Interviewer: How does a small protein grip a site that combines tyrosine rings, which need nonpolar cover, with a strand edge, which needs hydrogen bonds? That is the problem posed by AF_1993, an uncharacterized protein from Archaeoglobus fulgidus.

The target sequence is: NYYYEANYDKELVAYDEGVFNDRVHFTSELLGPGTYRIIAGGTGIVEDIEIIDRSGNVVAKHEDTTNLLYGSSNSFVVRVNYAPPNPGEEYEATIEIYRYVEK

The starting minibinder, 93 residues long, is: SKVRITIKIEADSPEEAKKLLEEILKFALELARKLGITVLYRIKIEDGTIEIEIFVEAEDPEVAREFAKKIEQLAREIADQMGVKVEITIEVE

Designer: The binder's second strand pairs with the target's backbone at Leu69 and Gly71, while its first helix meets the target's helical Tyr3 and Tyr4 and nearby Tyr8. All structures and binding outcomes here are computed, and none is measured.

Interviewer: Round one combines L21M and L40R. The binder's Leu21, in the first helix, rests against target Tyr4, and its Leu40, in the second strand, against target Val59, Tyr70 and Ser72. Would these replacements hurt binding?

Designer: No, they are predicted to have no real effect, so the starting design remains the current lead. Met21 still meets Tyr4, and Arg40 keeps Val59 and Tyr70 but loses Ser72. Methionine and arginine's hydrocarbon stem can plausibly both stand in for leucine.

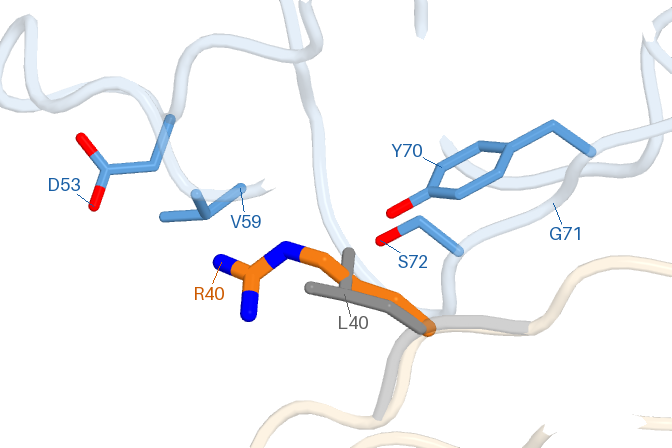
L40R is shown near target Val59, Tyr70 and Ser72, with the old side chain gray, the new one orange and target residues blue. Throughout, dashed lines are the polar contacts of just the one model drawn; some don't hold up in repeat predictions, and the text doesn't count them.

Interviewer: Next, L40R comes with L29M, at a first-helix leucine touching target Ser73. True or false: this variant and the current lead bind about equally?

Designer: True, as modelled, and neither replacement is kept. Met29 reaches target Ser72 as well as Ser73, while Arg40 again gives up Ser72. The contact may simply be changing hands.

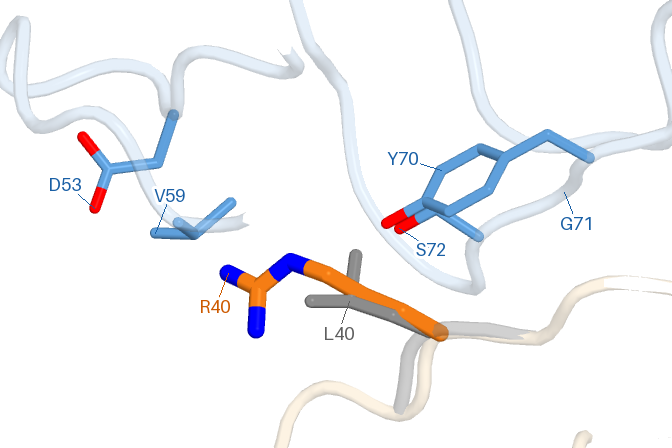
L40R is shown with target Asp53, Val59 and Tyr70.

Interviewer: Now L40R is paired with K44T, at a second-strand lysine with no stable target contact. Does that favour or disfavour binding?

Designer: It slightly favours predicted binding, and both replacements enter the current lead. Arg40 lies against target Val59 and Tyr70 as before, and Thr44 finds no lasting partner. Threonine generally suits strands, but the contacts don't explain the gain.

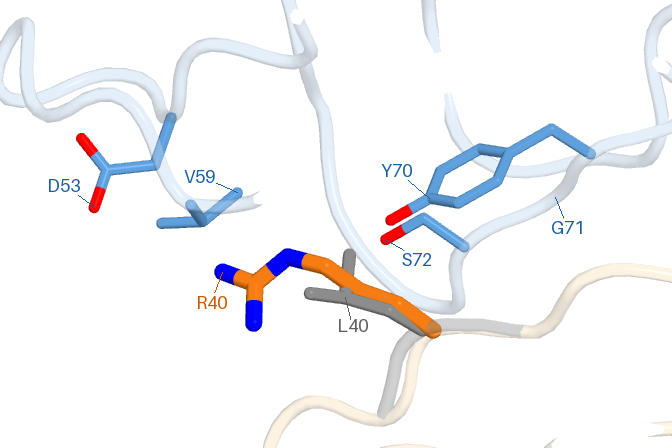
L40R is shown beside target Val59, Tyr70 and Gly71.

Interviewer: T44K restores that lysine, and I45Y replaces the neighbouring isoleucine, which touches target Asn1. Should I prioritize this pair?

Designer: No, predicted binding falls slightly. Yet Tyr45 contacts the target's Asn1, Tyr3, Tyr4 and Leu69 and hydrogen-bonds to the Tyr4 backbone, while Lys44 grazes target Asp64. The larger ring may carry a cost, or losing threonine may outweigh its benefit. Broader contact need not mean a better design.

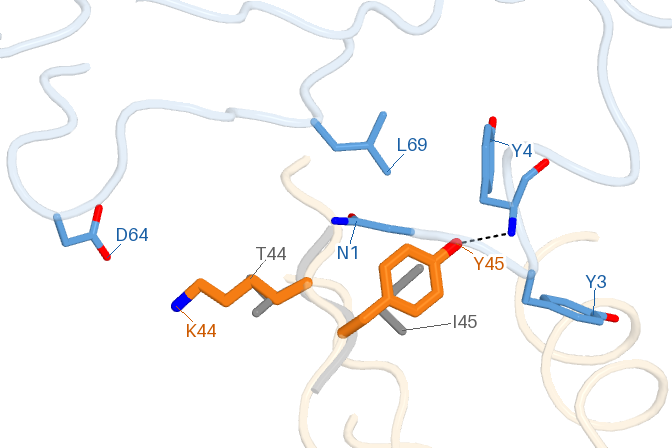
I45Y and T44K are shown with target Asn1, Tyr3, Tyr4, Asp64 and Leu69.

Interviewer: Take E15Y with V39Q. The binder's Glu15, in the first helix, brushes target Tyr3, and its loop residue Val39 makes backbone hydrogen bonds to target Ser72 and Ser73. Does the pair weaken or strengthen binding?

Designer: It greatly weakens predicted binding. Tyr15 still only brushes Tyr3, and Gln39 keeps the backbone bonds. Elsewhere the helix gains contacts and binder Tyr41 loses target Ser72, which hardly explains such a drop. Valine may support the fold leading into the strand, but either replacement could be responsible.

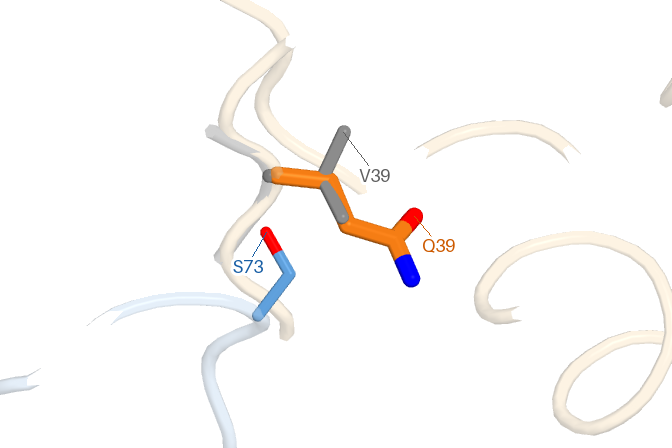
V39Q is shown beside target Ser73.

Interviewer: What about T44K with E53R, in the binder's third strand? Neither Thr44 nor Glu53 consistently touches the target. Does this reduce affinity?

Designer: Yes, computed affinity slips slightly. Lys44 skims target Asp64, and Arg53 stays out of contact. Undoing the threonine might be enough to account for this, so I can't blame the charge reversal.

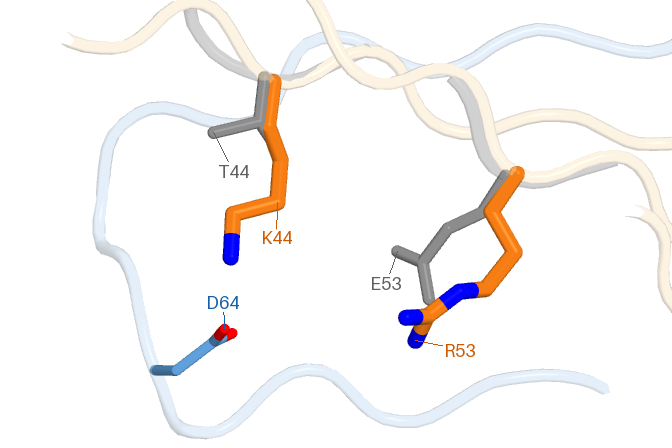
T44K and E53R are shown with target Asp64.

Interviewer: Now T44K accompanies I37Y, at a binder loop isoleucine that just reaches target Ser73. Would that hurt how the binder sticks?

Designer: Yes, it's predicted to hurt, and the current lead stands. Tyr37 makes only glancing contact with Ser73, as Lys44 does with target Asp64. Perhaps the loop accommodates a ring poorly, though the contacts offer no clear cause.

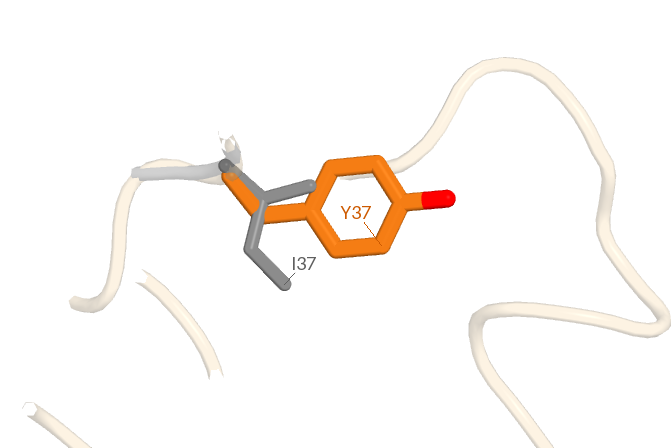
I37Y is shown with no target residue close enough to draw.

Interviewer: Then T44K comes with I54L, in the binder's third strand, where Ile54, like Thr44, has no regular target partner. Suppose I claim this binds about as well as the current lead.

Designer: Narrowly false: it is predicted to bind slightly better. It becomes the current lead, differing from the start by L40R and I54L. Lys44 again grazes target Asp64, and Leu54 stays off the interface. Since the other T44K variants lose ground, I suspect leucine helps, perhaps through packing within the binder.

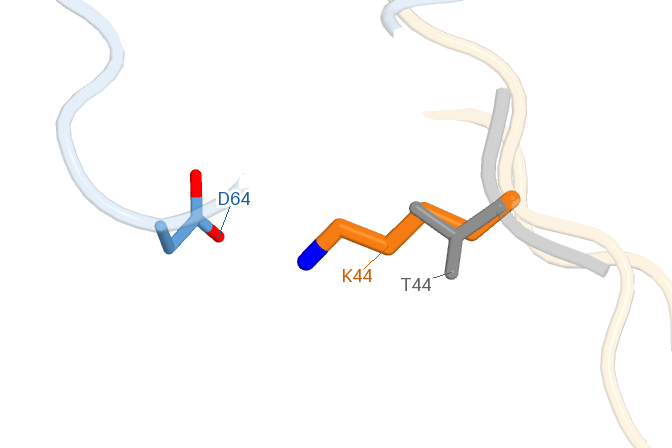
T44K is shown beside target Asp64.

Interviewer: L25M changes the first helix, and L54I restores the isoleucine. Neither leucine holds a contact with the target. How would you judge the effect on binding?

Designer: The pair disfavours binding in the predictions. Neither new residue engages the target, but binder Leu29 loses target Ser73, and binder Ile45 loses target Tyr4. Changes within the fold may be shifting the residues that do the touching.

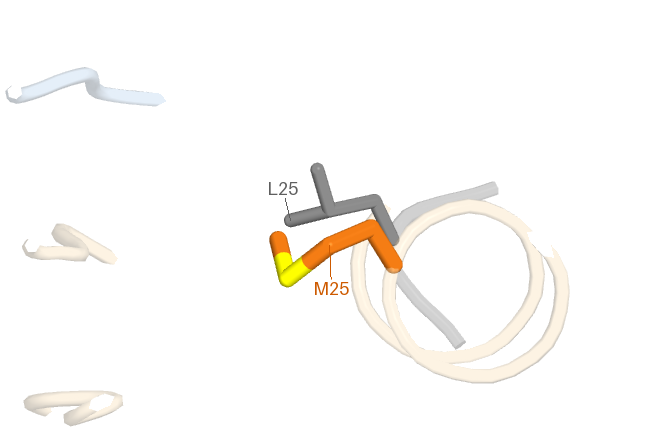
L25M is shown with no target residue near enough to include.

Interviewer: Another round joins L54I to L21F, at the helix leucine resting on target Tyr4. Should this variant be a priority to make?

Designer: No, move it down the list, as binding is expected to fall. Phe21 keeps Tyr4, but binder Ile45 loses it. The ring could be crowding that spot, although the same loss in the previous round suggests a part for L54I.

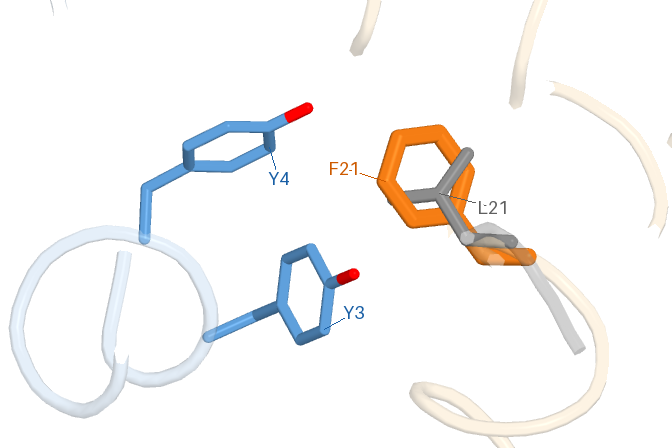
L21F is shown with target Tyr3 and Tyr4.

Interviewer: The binder's Glu22, in the first helix, hydrogen-bonds to target Tyr8. Does E22R, together with L54I, strengthen or weaken binding?

Designer: It weakens modelled binding. The hydrogen bond disappears, and Arg22 only skims the target's Asn7, Tyr8 and Glu102. Binder Thr38 also stops nestling against target Asn74. Glutamate can accept a bond from a tyrosine hydroxyl, which arginine's side chain cannot, so that may contribute alongside L54I.

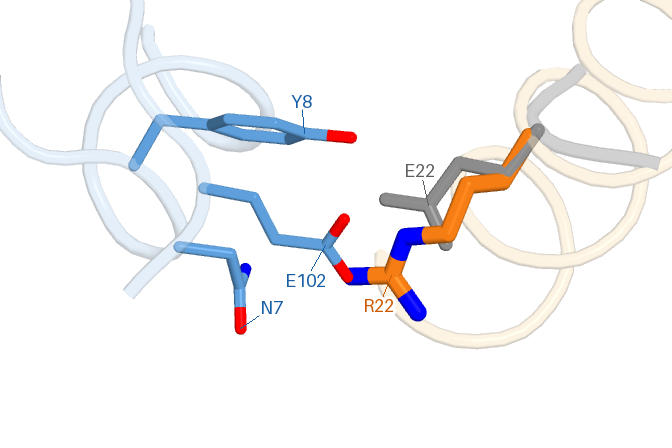
E22R is shown with target Asn7, Tyr8 and Glu102.

Interviewer: Consider D47N in a binder loop, plus T49K and L54I in the third strand. None of the old residues steadily contacts the target. Is affinity reduced?

Designer: Yes, predicted affinity drops sharply, so the current lead keeps Leu54. The new residues have no stable target contacts either, and binder Thr38 again loses its packing with target Asn74, which leaves the size of the fall unexplained. Removing a negative charge and adding a positive one near the turn might disturb the fold.

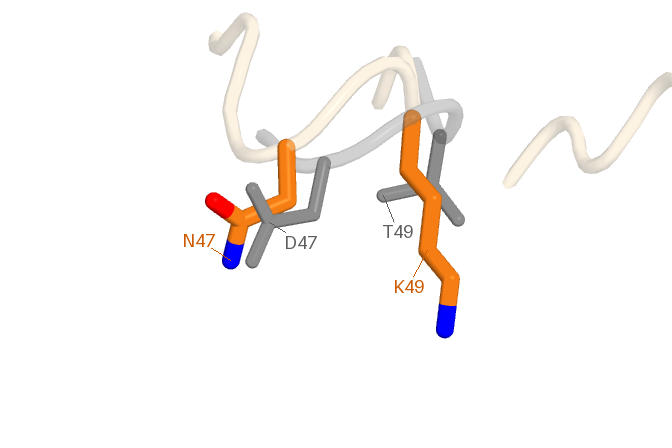
D47N and T49K are shown with no target residue close enough to draw.

Interviewer: Next are E10T and K18F. The binder's Glu10, in the first strand, has no lasting target contact, and its Lys18, in the first helix, leans on target Asn7. Would they hurt?

Designer: No, they're actually predicted to help, and both join the current lead. Phe18 lies against the target's Tyr3, Tyr4, Asn7 and Tyr8, although binder Leu21 loses Tyr4. An aromatic ring plausibly suits this tyrosine cluster better than a flexible, charged chain. Thr10 stays off the interface but could help its strand, so the credit can't be divided.

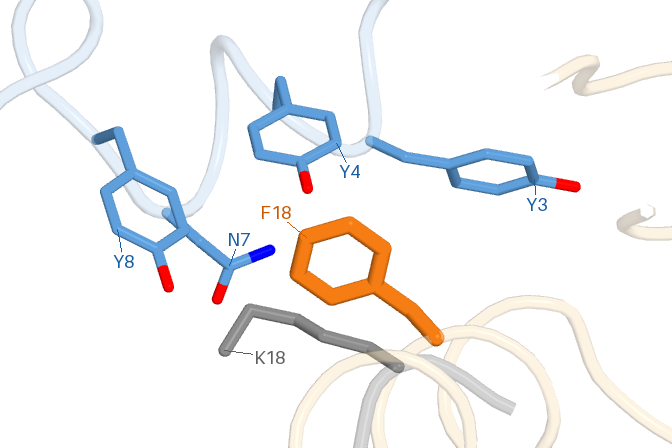
K18F is shown with target Tyr3, Tyr4, Asn7 and Tyr8.

Interviewer: F18S alone swaps that ring among the target's tyrosines for serine. True or false: binding stays about equal?

Designer: False; the variant is predicted to bind slightly worse, so Phe18 stays. Ser18 touches only target Tyr3, and binder Glu22 loses its hydrogen bond to target Tyr8. The binder's Glu15 and Leu21 pick up Tyr3 and Tyr4 respectively, which may cushion the loss. The ring appears useful without being essential.

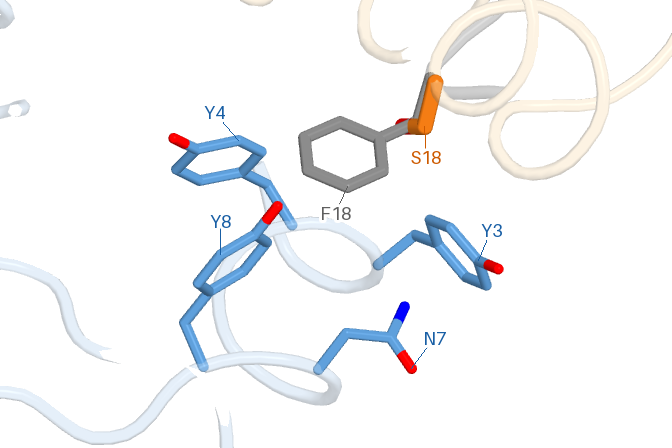
F18S is shown with target Tyr3, Tyr4, Asn7 and Tyr8.

Interviewer: Which design comes out best overall?

Designer: The one carrying E10T, K18F, L40R and I54L. It is predicted to bind far better than the start, and its interface is modelled with confidence.

Its sequence is: SKVRITIKITADSPEEAFKLLEEILKFALELARKLGITVRYRIKIEDGTIEIELFVEAEDPEVAREFAKKIEQLAREIADQMGVKVEITIEVE

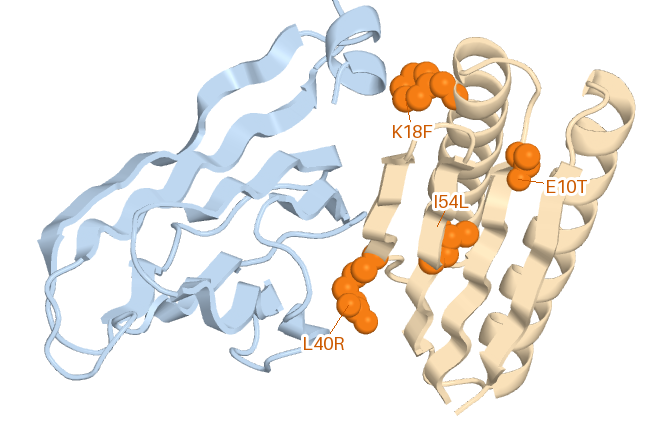
The whole final complex is shown with the target pale blue, the binder pale orange, and the side chains from E10T, K18F, L40R and I54L as orange spheres.

Interviewer: So what does this target want from a binder?

Designer: The predictions favour backbone pairing, from the binder's Val39, Tyr41 and Ile43 to the target's Ser73, Gly71 and Leu69. Polar side chains flank that pairing in the best design: binder Thr38 hydrogen-bonds to target Asn74, binder Tyr41 to target Gly34 and Thr35, and the binder's Arg42 and Lys44 form salt bridges with target Asp64. At binder position 40, either leucine or arginine can cover target Val59 and Tyr70.

Against the target's tyrosine cluster, they favour an aromatic ring at binder position 18, with nonpolar support from Pro14, Ile43, Ile45 and Ile50 and a hydrogen-bond acceptor at 22. Away from the interface, they lean toward leucine at 54.

They disfavour the variants with bulky rings at binder positions 21, 37 or, mildly, 45, and those with arginine at 22 or methionine at 25, though each came with another replacement. The combinations most worth avoiding are E15Y with V39Q, and D47N with T49K and L54I, where predicted binding falls steeply even though most contacts survive.